Client: A single tyrosine stands out among the leucines, valines and lysines of this target's site. What is the protein, and what faces that tyrosine?

Consultant: The target is an EAL domain-containing protein from the bacterium Sharpea, and the sequence may be only one domain of it. EAL domains are best known for breaking down the signalling molecule cyclic di-GMP. The structures and the binding effects discussed here are all calculated; none has been measured.

Client: These are the two sequences.
Target: MISSGEFTSILEKRGKIRKLDGYVFEEVCKMEMKLLEEGHALPISVNLSCVSVYDDNVADAYDDMAMKCGNIIKYLPIEITENAAVSDMKIHKLAQKLTKYGFVLHMDDFGAVFLLLRH
Starting binder, 67 residues: MSKVIDLINKLGKVIETFKSKEVQERFYSFLRRMMESFQKNGASQETLEVWLKYFIKIAEIAKEEFN

Predicted starting complex, target first:
Amino acid sequence: MISSGEFTSILEKRGKIRKLDGYVFEEVCKMEMKLLEEGHALPISVNLSCVSVYDDNVADAYDDMAMKCGNIIKYLPIEITENAAVSDMKIHKLAQKLTKYGFVLHMDDFGAVFLLLRH
Amino acid sequence: MSKVIDLINKLGKVIETFKSKEVQERFYSFLRRMMESFQKNGASQETLEVWLKYFIKIAEIAKEEFN
Repeated sequence: MISSGEFTSILEKRGKIRKLDGYVFEEVCKMEMKLLEEGHALPISVNLSCVSVYDDNVADAYDDMAMKCGNIIKYLPIEITENAAVSDMKIHKLAQKLTKYGFVLHMDDFGAVFLLLRH
Repeated sequence: MSKVIDLINKLGKVIETFKSKEVQERFYSFLRRMMESFQKNGASQETLEVWLKYFIKIAEIAKEEFN
């Protein structure tokens, strides 16, 4: 039986991972813009937590980042991780939106790829 | 090449201070992707050193905020 303390700890860890992924994305974006001018840009994928797709604000935040990242988008492939079975509708919409802005999406397991290809 | 090795060791020390193995694995996976991209794109050693130094700072700040 999961105690209330164990349940709270699980939710806190998932929230910290989302914040960490967002922090790393933002810092890598800043660095890519700076290093492109210096000739040191390097395409390195950054994580997108699948849990984040259930937060309505995530799509808006990524739209804002895409507009800020314009000329460096190709240096920021987005890695879809954690193989969470999210709603086909939400992950599909997010993936289409990110692809429309020019982001390249990488999958790190077949589960997420099969969900996207099903539709 | 000892400078790159020293930077990788320093980054590893910072990563190992995280309580969560999932967080450690995310940083090690990022380091792996960085090294793979460095090799694939034929990037200079200077580029790798710049990225390693910056990533160490990212990890140090993340330790203070997310640990």

Consultant: The tyrosine is the target's Tyr23. In the starting model, the binder's Ile58, Ile61, Ala62 and Phe66, all on helix 3, rest against it. Helix 2 covers the target's Leu20, Ile44 and Ser45. The starting binder is the first working design, and a new design replaces it only if it is superior by the score, which is itself a prediction.

Client: Take F30L first. Phe30 is on helix 2, against the target's Val28 and Ile44. Does a smaller greasy residue serve?

Consultant: The design is level with the working design by the score, so Phe30 stays. Leu30 makes only light contact with Val24, Ile44 and Ser45, while the binder's Phe55 moves onto Ile44. That neighbour may make up for the smaller side chain.

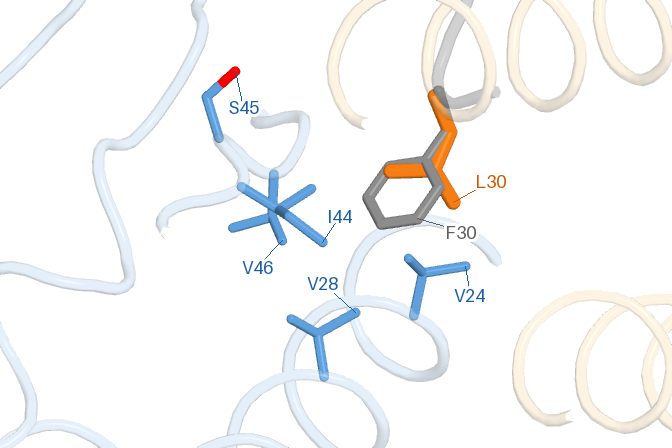
F30L, with the old side chain in gray, the new one in orange and the target's Val24, Val28, Ile44, Ser45 and Val46 in blue. These views use one predicted model apiece and draw its polar contacts as dashes; the text counts only contacts that most of the models share.

Client: Next, V23A and M34I together, also on helix 2. Val23 touches the target's Leu20, and Met34 touches Ile44.

Consultant: By the score, this pair is neither superior nor inferior, and the working design is unchanged. Ala23 only grazes Ile17 and Leu20, and the binder's Phe66 lets go of Leu20, but Phe27 gains Val24. Ile34 still covers Ile44, probably because one greasy side chain has replaced another.

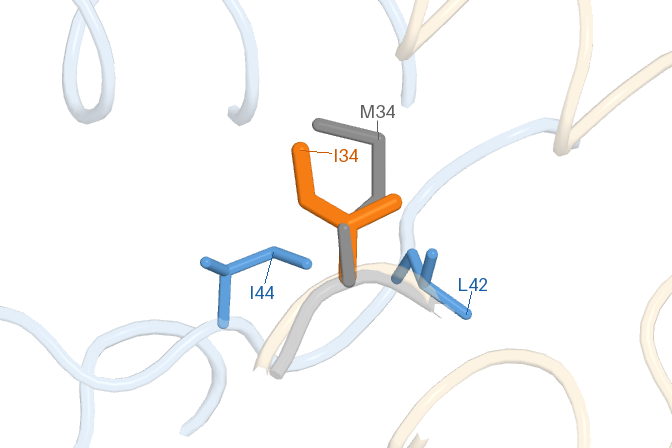
M34I beside the target's Leu42 and Ile44.

Client: Now helix 3, with E46L and Y54I. Glu46 lies on the target's His40. Tyr54 touches Met31 and hydrogen-bonds to Glu27, both to its side chain and to its backbone.

Consultant: No real difference by the score, so neither mutation is kept. Leu46 remains on His40 and Ile54 on Met31, but the hydrogen bonds to Glu27 are gone, since isoleucine has no polar group to make them. The binder's Phe30 also trades Val28 for Val46. Their loss carries no visible predicted cost in this pairing.

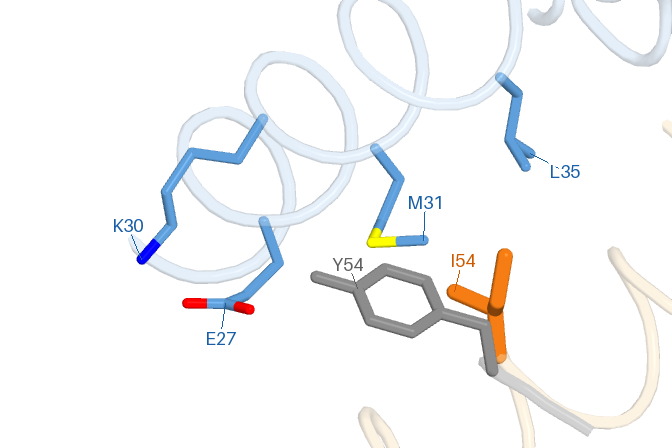
Y54I near the target's Glu27, Lys30, Met31 and Leu35.

Client: What about E22D with A62L? Glu22 touches the target's Ile17 but sits close to Glu82, which has the same charge. Ala62 touches Tyr23.

Consultant: This design also ties with the working design, which stands. Asp22 turns to Lys13 and forms a salt bridge, as opposite charges should. Leu62 reaches Leu20 as well as Tyr23. Nearby, Arg26 gains Asn47, while Phe30 gains Val24 and Ser45 but leaves Val28. The extra contacts bring no predicted gain.

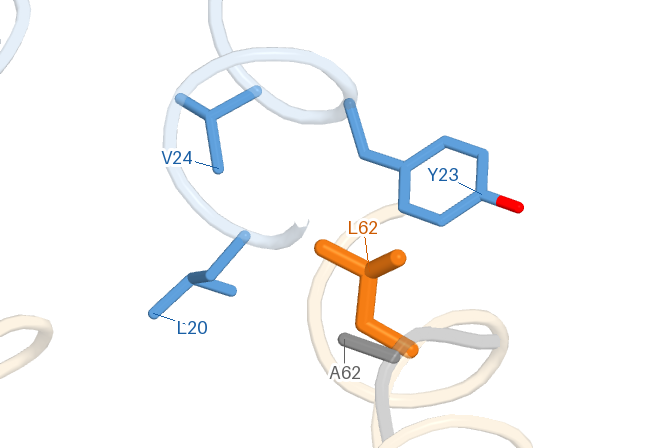
A62L with the target's Leu20, Tyr23 and Val24.

Client: Then I58L and F66H. Ile58 touches the target's Tyr23 and Glu27; Phe66 covers Lys19, Leu20 and Tyr23.

Consultant: The score hardly separates this design from the working design, and both original residues remain. Leu58 keeps the same two partners, as expected of a side chain so similar in size and greasiness. His66 keeps only a light touch on Lys19. Losing that much contact without a predicted penalty suggests that Phe66 contributes less than its contacts imply, though the pair doesn't isolate it.

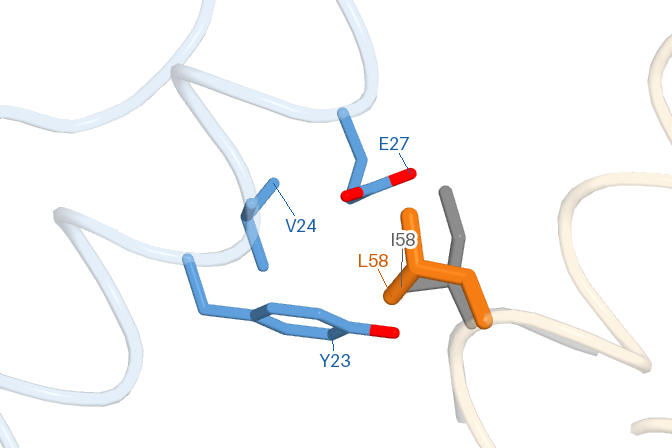
I58L against the target's Tyr23, Val24 and Glu27.

Client: R26S comes alone. Arg26 touches the target's Ile17 and Glu82 and forms salt bridges with Asp21 and Glu82. Can serine stand in?

Consultant: It comes out even by the score, and Arg26 stays in the working design. Ser26 has no charge to offer the two acids. Instead it hydrogen-bonds to Asn47 through both its side chain and its backbone, and Phe30 picks up Val24 and Val46. The new polar contacts may offset the lost salt bridges.

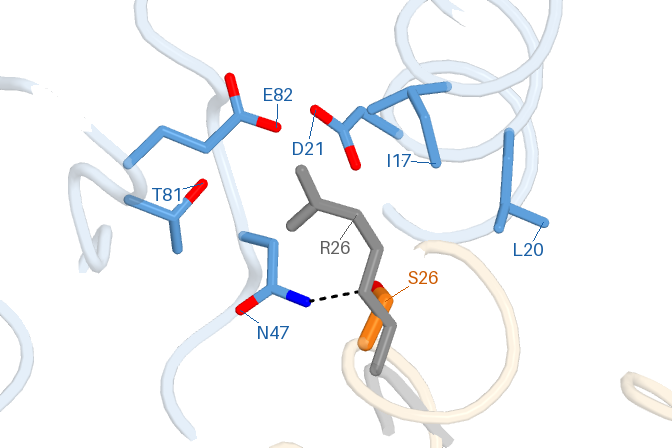
R26S among the target's Ile17, Leu20, Asp21, Asn47, Thr81 and Glu82.

Client: R33Q and F38L are both on helix 2. Arg33 touches the target's Ser45 and hydrogen-bonds to its side chain and backbone. Phe38 only brushes Leu42.

Consultant: Level again by the score, so the working design holds. Gln33 touches Ser45 and Asn47 and hydrogen-bonds to Glu79, while Leu38 settles on Leu42 and Ile44. Elsewhere, Arg26 and Phe30 gain Leu20, and Phe30 also reaches Asp21 but gives up Val28. Val23 and Phe27 both lose Leu20. Gains and losses may simply cancel.

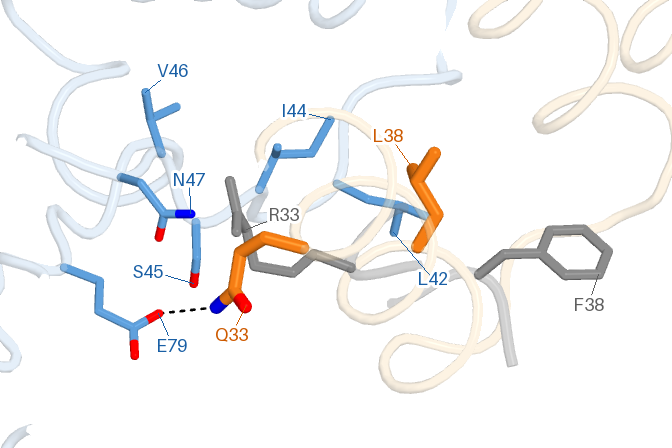
R33Q and F38L near the target's Leu42, Ile44, Ser45, Val46, Asn47 and Glu79.

Client: And V50A? Val50, on helix 3, lies on the target's Leu35.

Consultant: This design matches the working design by the score, and Val50 is retained. Ala50 has only slight contact with Met31 and Leu35, as its smaller size would suggest. The binder's Glu46 and Trp51 lose their contacts with His40, including Trp51's hydrogen bond to its backbone, while Tyr54 gains contact with Glu27. The contacts alone look poorer, so they don't explain the tie.

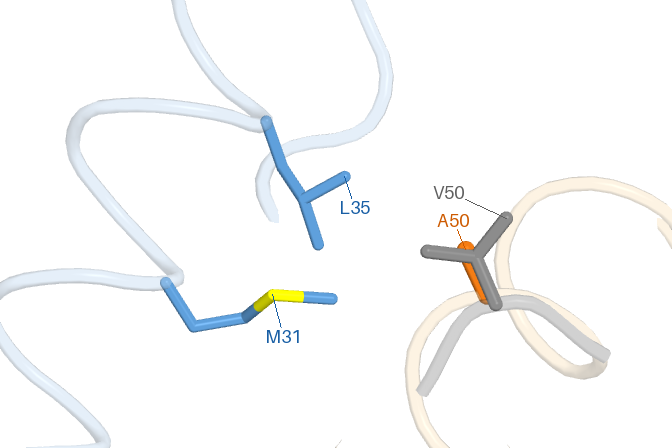
V50A beside the target's Met31 and Leu35.

Client: E22D returns, now with T47N. Thr47 touches the target's His40 and hydrogen-bonds to its side chain.

Consultant: Once more the score shows no clear change, and neither mutation is carried forward. Asp22 again pairs with Lys13. Asn47 keeps a hydrogen bond to His40, but to its backbone. Arg26 gains the target's Asn47, and Phe30 gains Ser45 and Val46. In exchange, the binder's Ser37 loses Leu42, Asn41 loses Pro43 and Glu46 loses His40. One polar side chain replacing another may help explain the small effect.

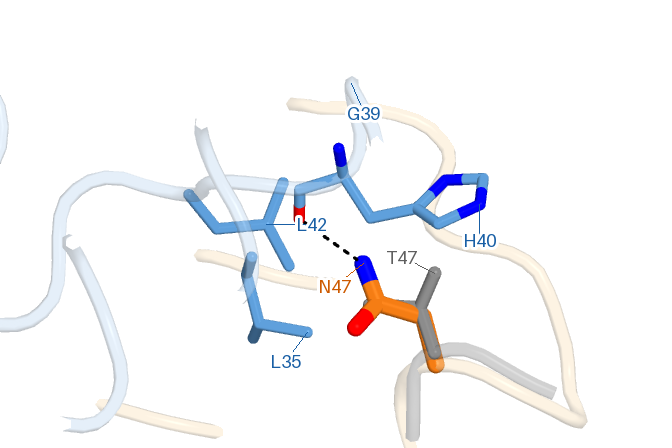
T47N around the target's Leu35, Gly39, His40 and Leu42.

Client: Y54E and I58F change two neighbours on helix 3. Tyr54 has Met31 and its hydrogen bonds to Glu27; Ile58 has Tyr23 and Glu27.

Consultant: By the score, the design is on a par with the working design, which carries on. Glu54 stays on Met31 and forms a salt bridge with the target's Lys34, a natural match of charges. The larger Phe58 adds Val24 and Met31 to its contacts. Meanwhile Arg26 swaps Ile17 for Leu20, Val50 gains His40, Trp51 leaves Val28 and Ile61 leaves Tyr23.

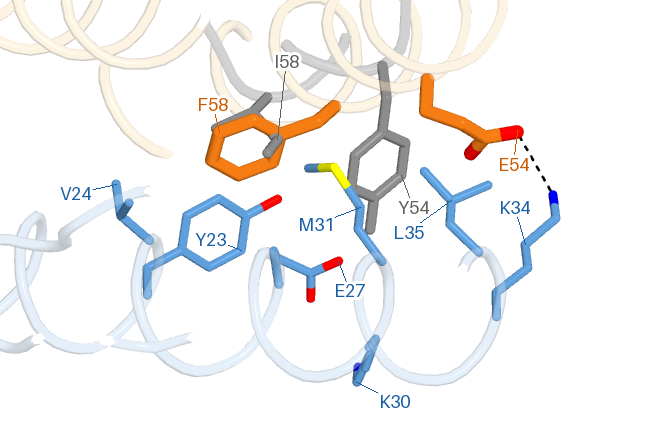
Y54E and I58F with the target's Tyr23, Val24, Glu27, Lys30, Met31, Lys34 and Leu35.

Client: G42N and I61K come together. Gly42 is in a loop with no lasting contact with the target; Ile61 lies on Tyr23.

Consultant: This design is superior by the score, so both mutations enter the working design. Lys61 gives up Tyr23 and forms a salt bridge with the target's Glu27, and the backbone of Ile58 now hydrogen-bonds to Tyr23. The opposite charges probably help, but Asn42 still touches nothing on the target, and the two mutations aren't tested apart.

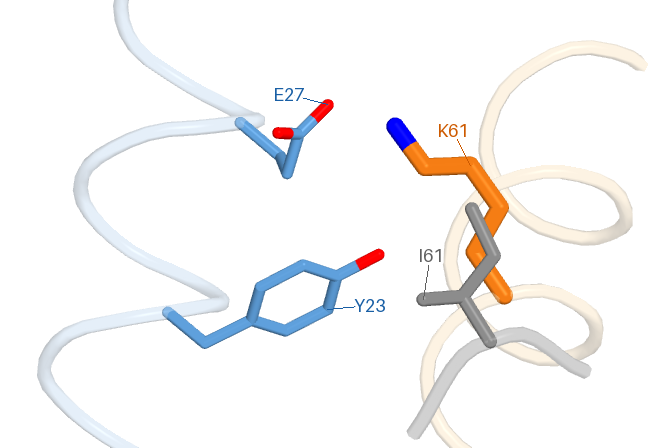
I61K beside the target's Tyr23 and Glu27.

Client: On that background, E22Y and I58F. Glu22 touches the target's Ile17. Ile58 touches Tyr23 and Glu27, with its backbone hydrogen bond to Tyr23.

Consultant: The score puts it level with the new working design, so neither is adopted. Tyr22 covers Ile17 and Leu20, and Phe58 again adds Val24 and Met31. The backbone hydrogen bond to Tyr23 passes to Ala62. Against that, Phe27 loses Leu20, Trp51 loses Val28, and Lys61 now sits near Lys30, where like charges should repel.

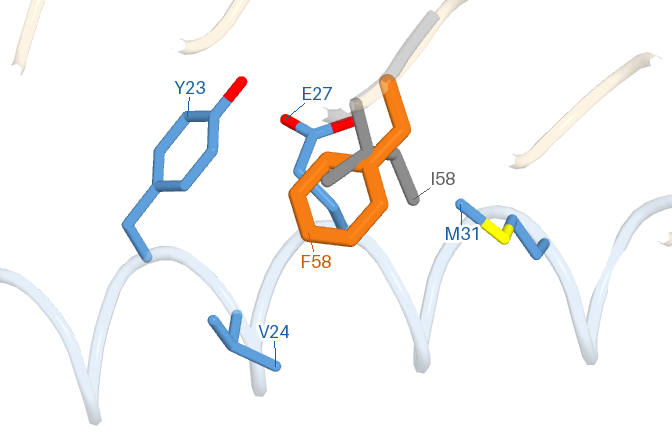
I58F against the target's Tyr23, Val24, Glu27 and Met31.

Client: R26S again, this time with R33V. Arg26 now touches the target's Ile17, Leu20, Asp21 and Asn47, with a salt bridge to Asp21. Arg33 touches Ser45 and hydrogen-bonds to its side chain and backbone, and to Asn47.

Consultant: There is little to choose between the two designs by the score, and both arginines remain. Ser26 has only faint contact with Ile17, Leu20 and Asn47. Val33 stays on Ser45 but can't hydrogen-bond through its greasy side chain. The binder's Ser29 picks up a hydrogen bond to Asn47, and Val23 reaches Lys16. Phe30 exchanges Val28 and Ile44 for Asp21, and Ser37 drops Leu42. The contacts don't show why so many losses leave the score steady.

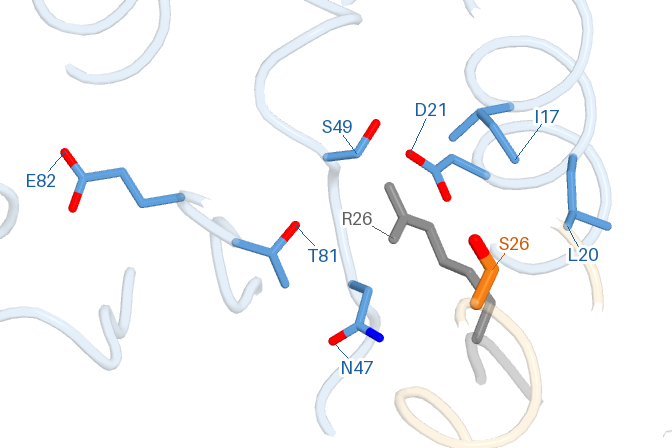
R26S near the target's Ile17, Leu20, Asp21, Asn47, Ser49, Thr81 and Glu82.

Client: Y54I and A62L have each appeared with other partners. Here they come together, with Tyr54 on the target's Met31 and Ala62 on Tyr23.

Consultant: Together they are inferior by the score, and the working design keeps Tyr54 and Ala62. Ile54 touches Met31 and Leu35, and Leu62 touches Leu20 and Tyr23. Phe30 gains Val24 and Val46, and Asn41 gains Leu42. However, Phe27 leaves Leu20, Phe66 leaves Tyr23, and Ile58 loses its backbone hydrogen bond to Tyr23. Those losses may account for the drop, but neither mutation can be blamed alone.

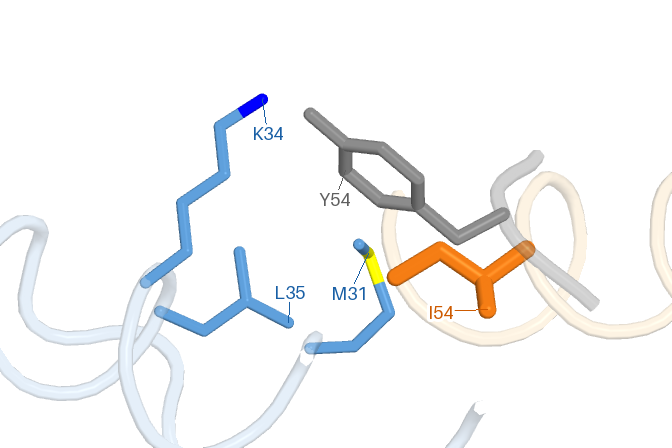
Y54I with the target's Met31, Lys34 and Leu35.

Client: Q45P and W51I, both on helix 3. Gln45 has no lasting target contact. Trp51 spans Val28, Met31, Glu32, Leu35, Leu42 and Ile44, and hydrogen-bonds to the backbone of His40.

Consultant: The design is superior by the score, and both mutations join the working design. Ile51 keeps Met31, Leu35, Leu42 and Ile44 but loses Val28, Glu32 and the hydrogen bond. Phe27 gains Val24, Phe30 gains Val46 and Phe38 gains Leu42. Arg33 loses its bond to the backbone of Ser45, Ser37 loses Leu42 and Asn41 loses Pro43. Pro45 still touches nothing on the target. The contacts don't explain the gain, and the two mutations can't be separated.

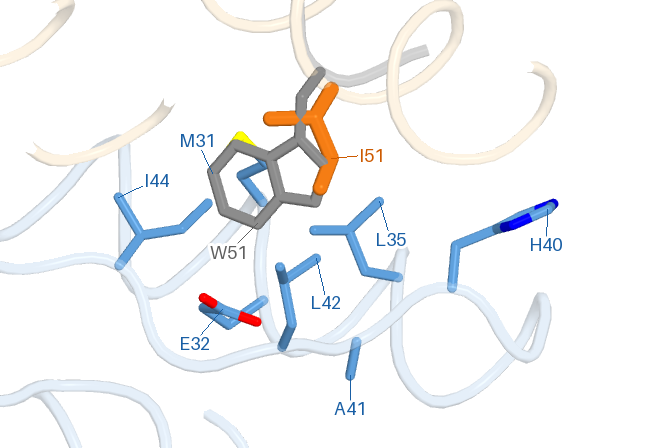
W51I among the target's Met31, Glu32, Leu35, His40, Ala41, Leu42 and Ile44.

Client: Finally, R33N alone. Arg33 touches the target's Ser45 and Glu79 and hydrogen-bonds to Ser45 and Asn47.

Consultant: It is superior by the score, and Asn33 is carried forward. It rests on Ser45 and hydrogen-bonds to its backbone, while the binder's Ser29 takes up a hydrogen bond to Asn47. A shorter polar side chain may suit this spot, with Ser29 covering the partner that Arg33 gives up.

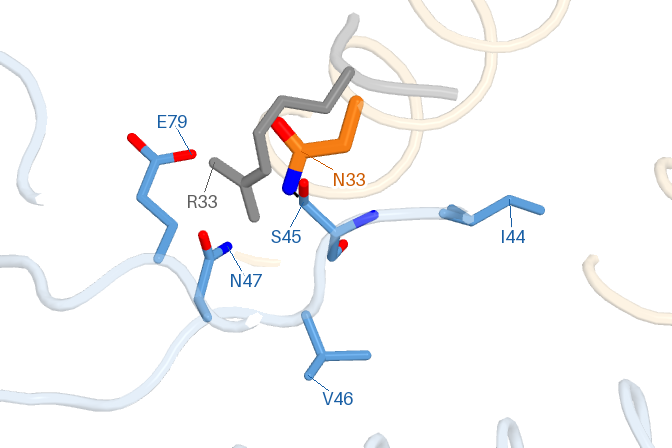
R33N beside the target's Ile44, Ser45, Val46, Asn47 and Glu79.

Client: So which design is the best overall?

Consultant: The last one, which carries R33N, G42N, Q45P, W51I and I61K. It is far superior to the starting design by the score, and its modelled interface is a confident prediction.
Final binder: MSKVIDLINKLGKVIETFKSKEVQERFYSFLRNMMESFQKNNASPETLEVILKYFIKIAEKAKEEFN

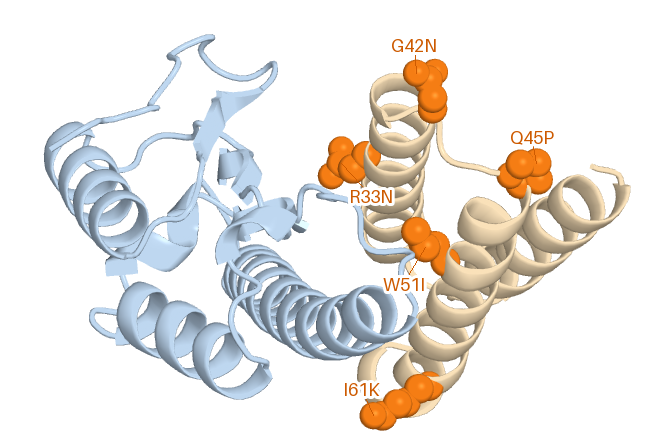
The whole final complex, with the target in pale blue, the binder in pale orange and the side chains that differ from the start as orange spheres.

Client: What does this target want from a binder, then?

Consultant: The predictions favor a greasy core with well-placed polar contacts around it. On helix 2, Val23, Phe27, Phe30 and Met34 cover the target's Leu20, Val28 and Ile44. On helix 3, Ile51 and Ile58 continue that surface over Met31, Leu35 and Tyr23. Many of these positions tolerate a similar greasy residue, and filling more space isn't a gain in itself: I58F adds contacts in both its designs without improving the score.

Position 33 gives the clearest lesson, because R33N is tested alone: a short polar side chain facing Ser45 is favored over arginine. Glutamine and valine there only tie, each alongside another mutation. At 61, lysine facing Glu27 looks favorable, though G42N comes with it. At 51, isoleucine seems to serve better than tryptophan, though Q45P shares that result.

Arg26 suits the acids Asp21 and Glu82, yet serine ties in both its designs, so the charge looks useful rather than essential. What to avoid is Y54I combined with A62L, the one pairing predicted to do harm; each ties when paired with something else. It's also wise not to judge a mutation by its number of contacts, since W51I loses several in a design that comes out ahead.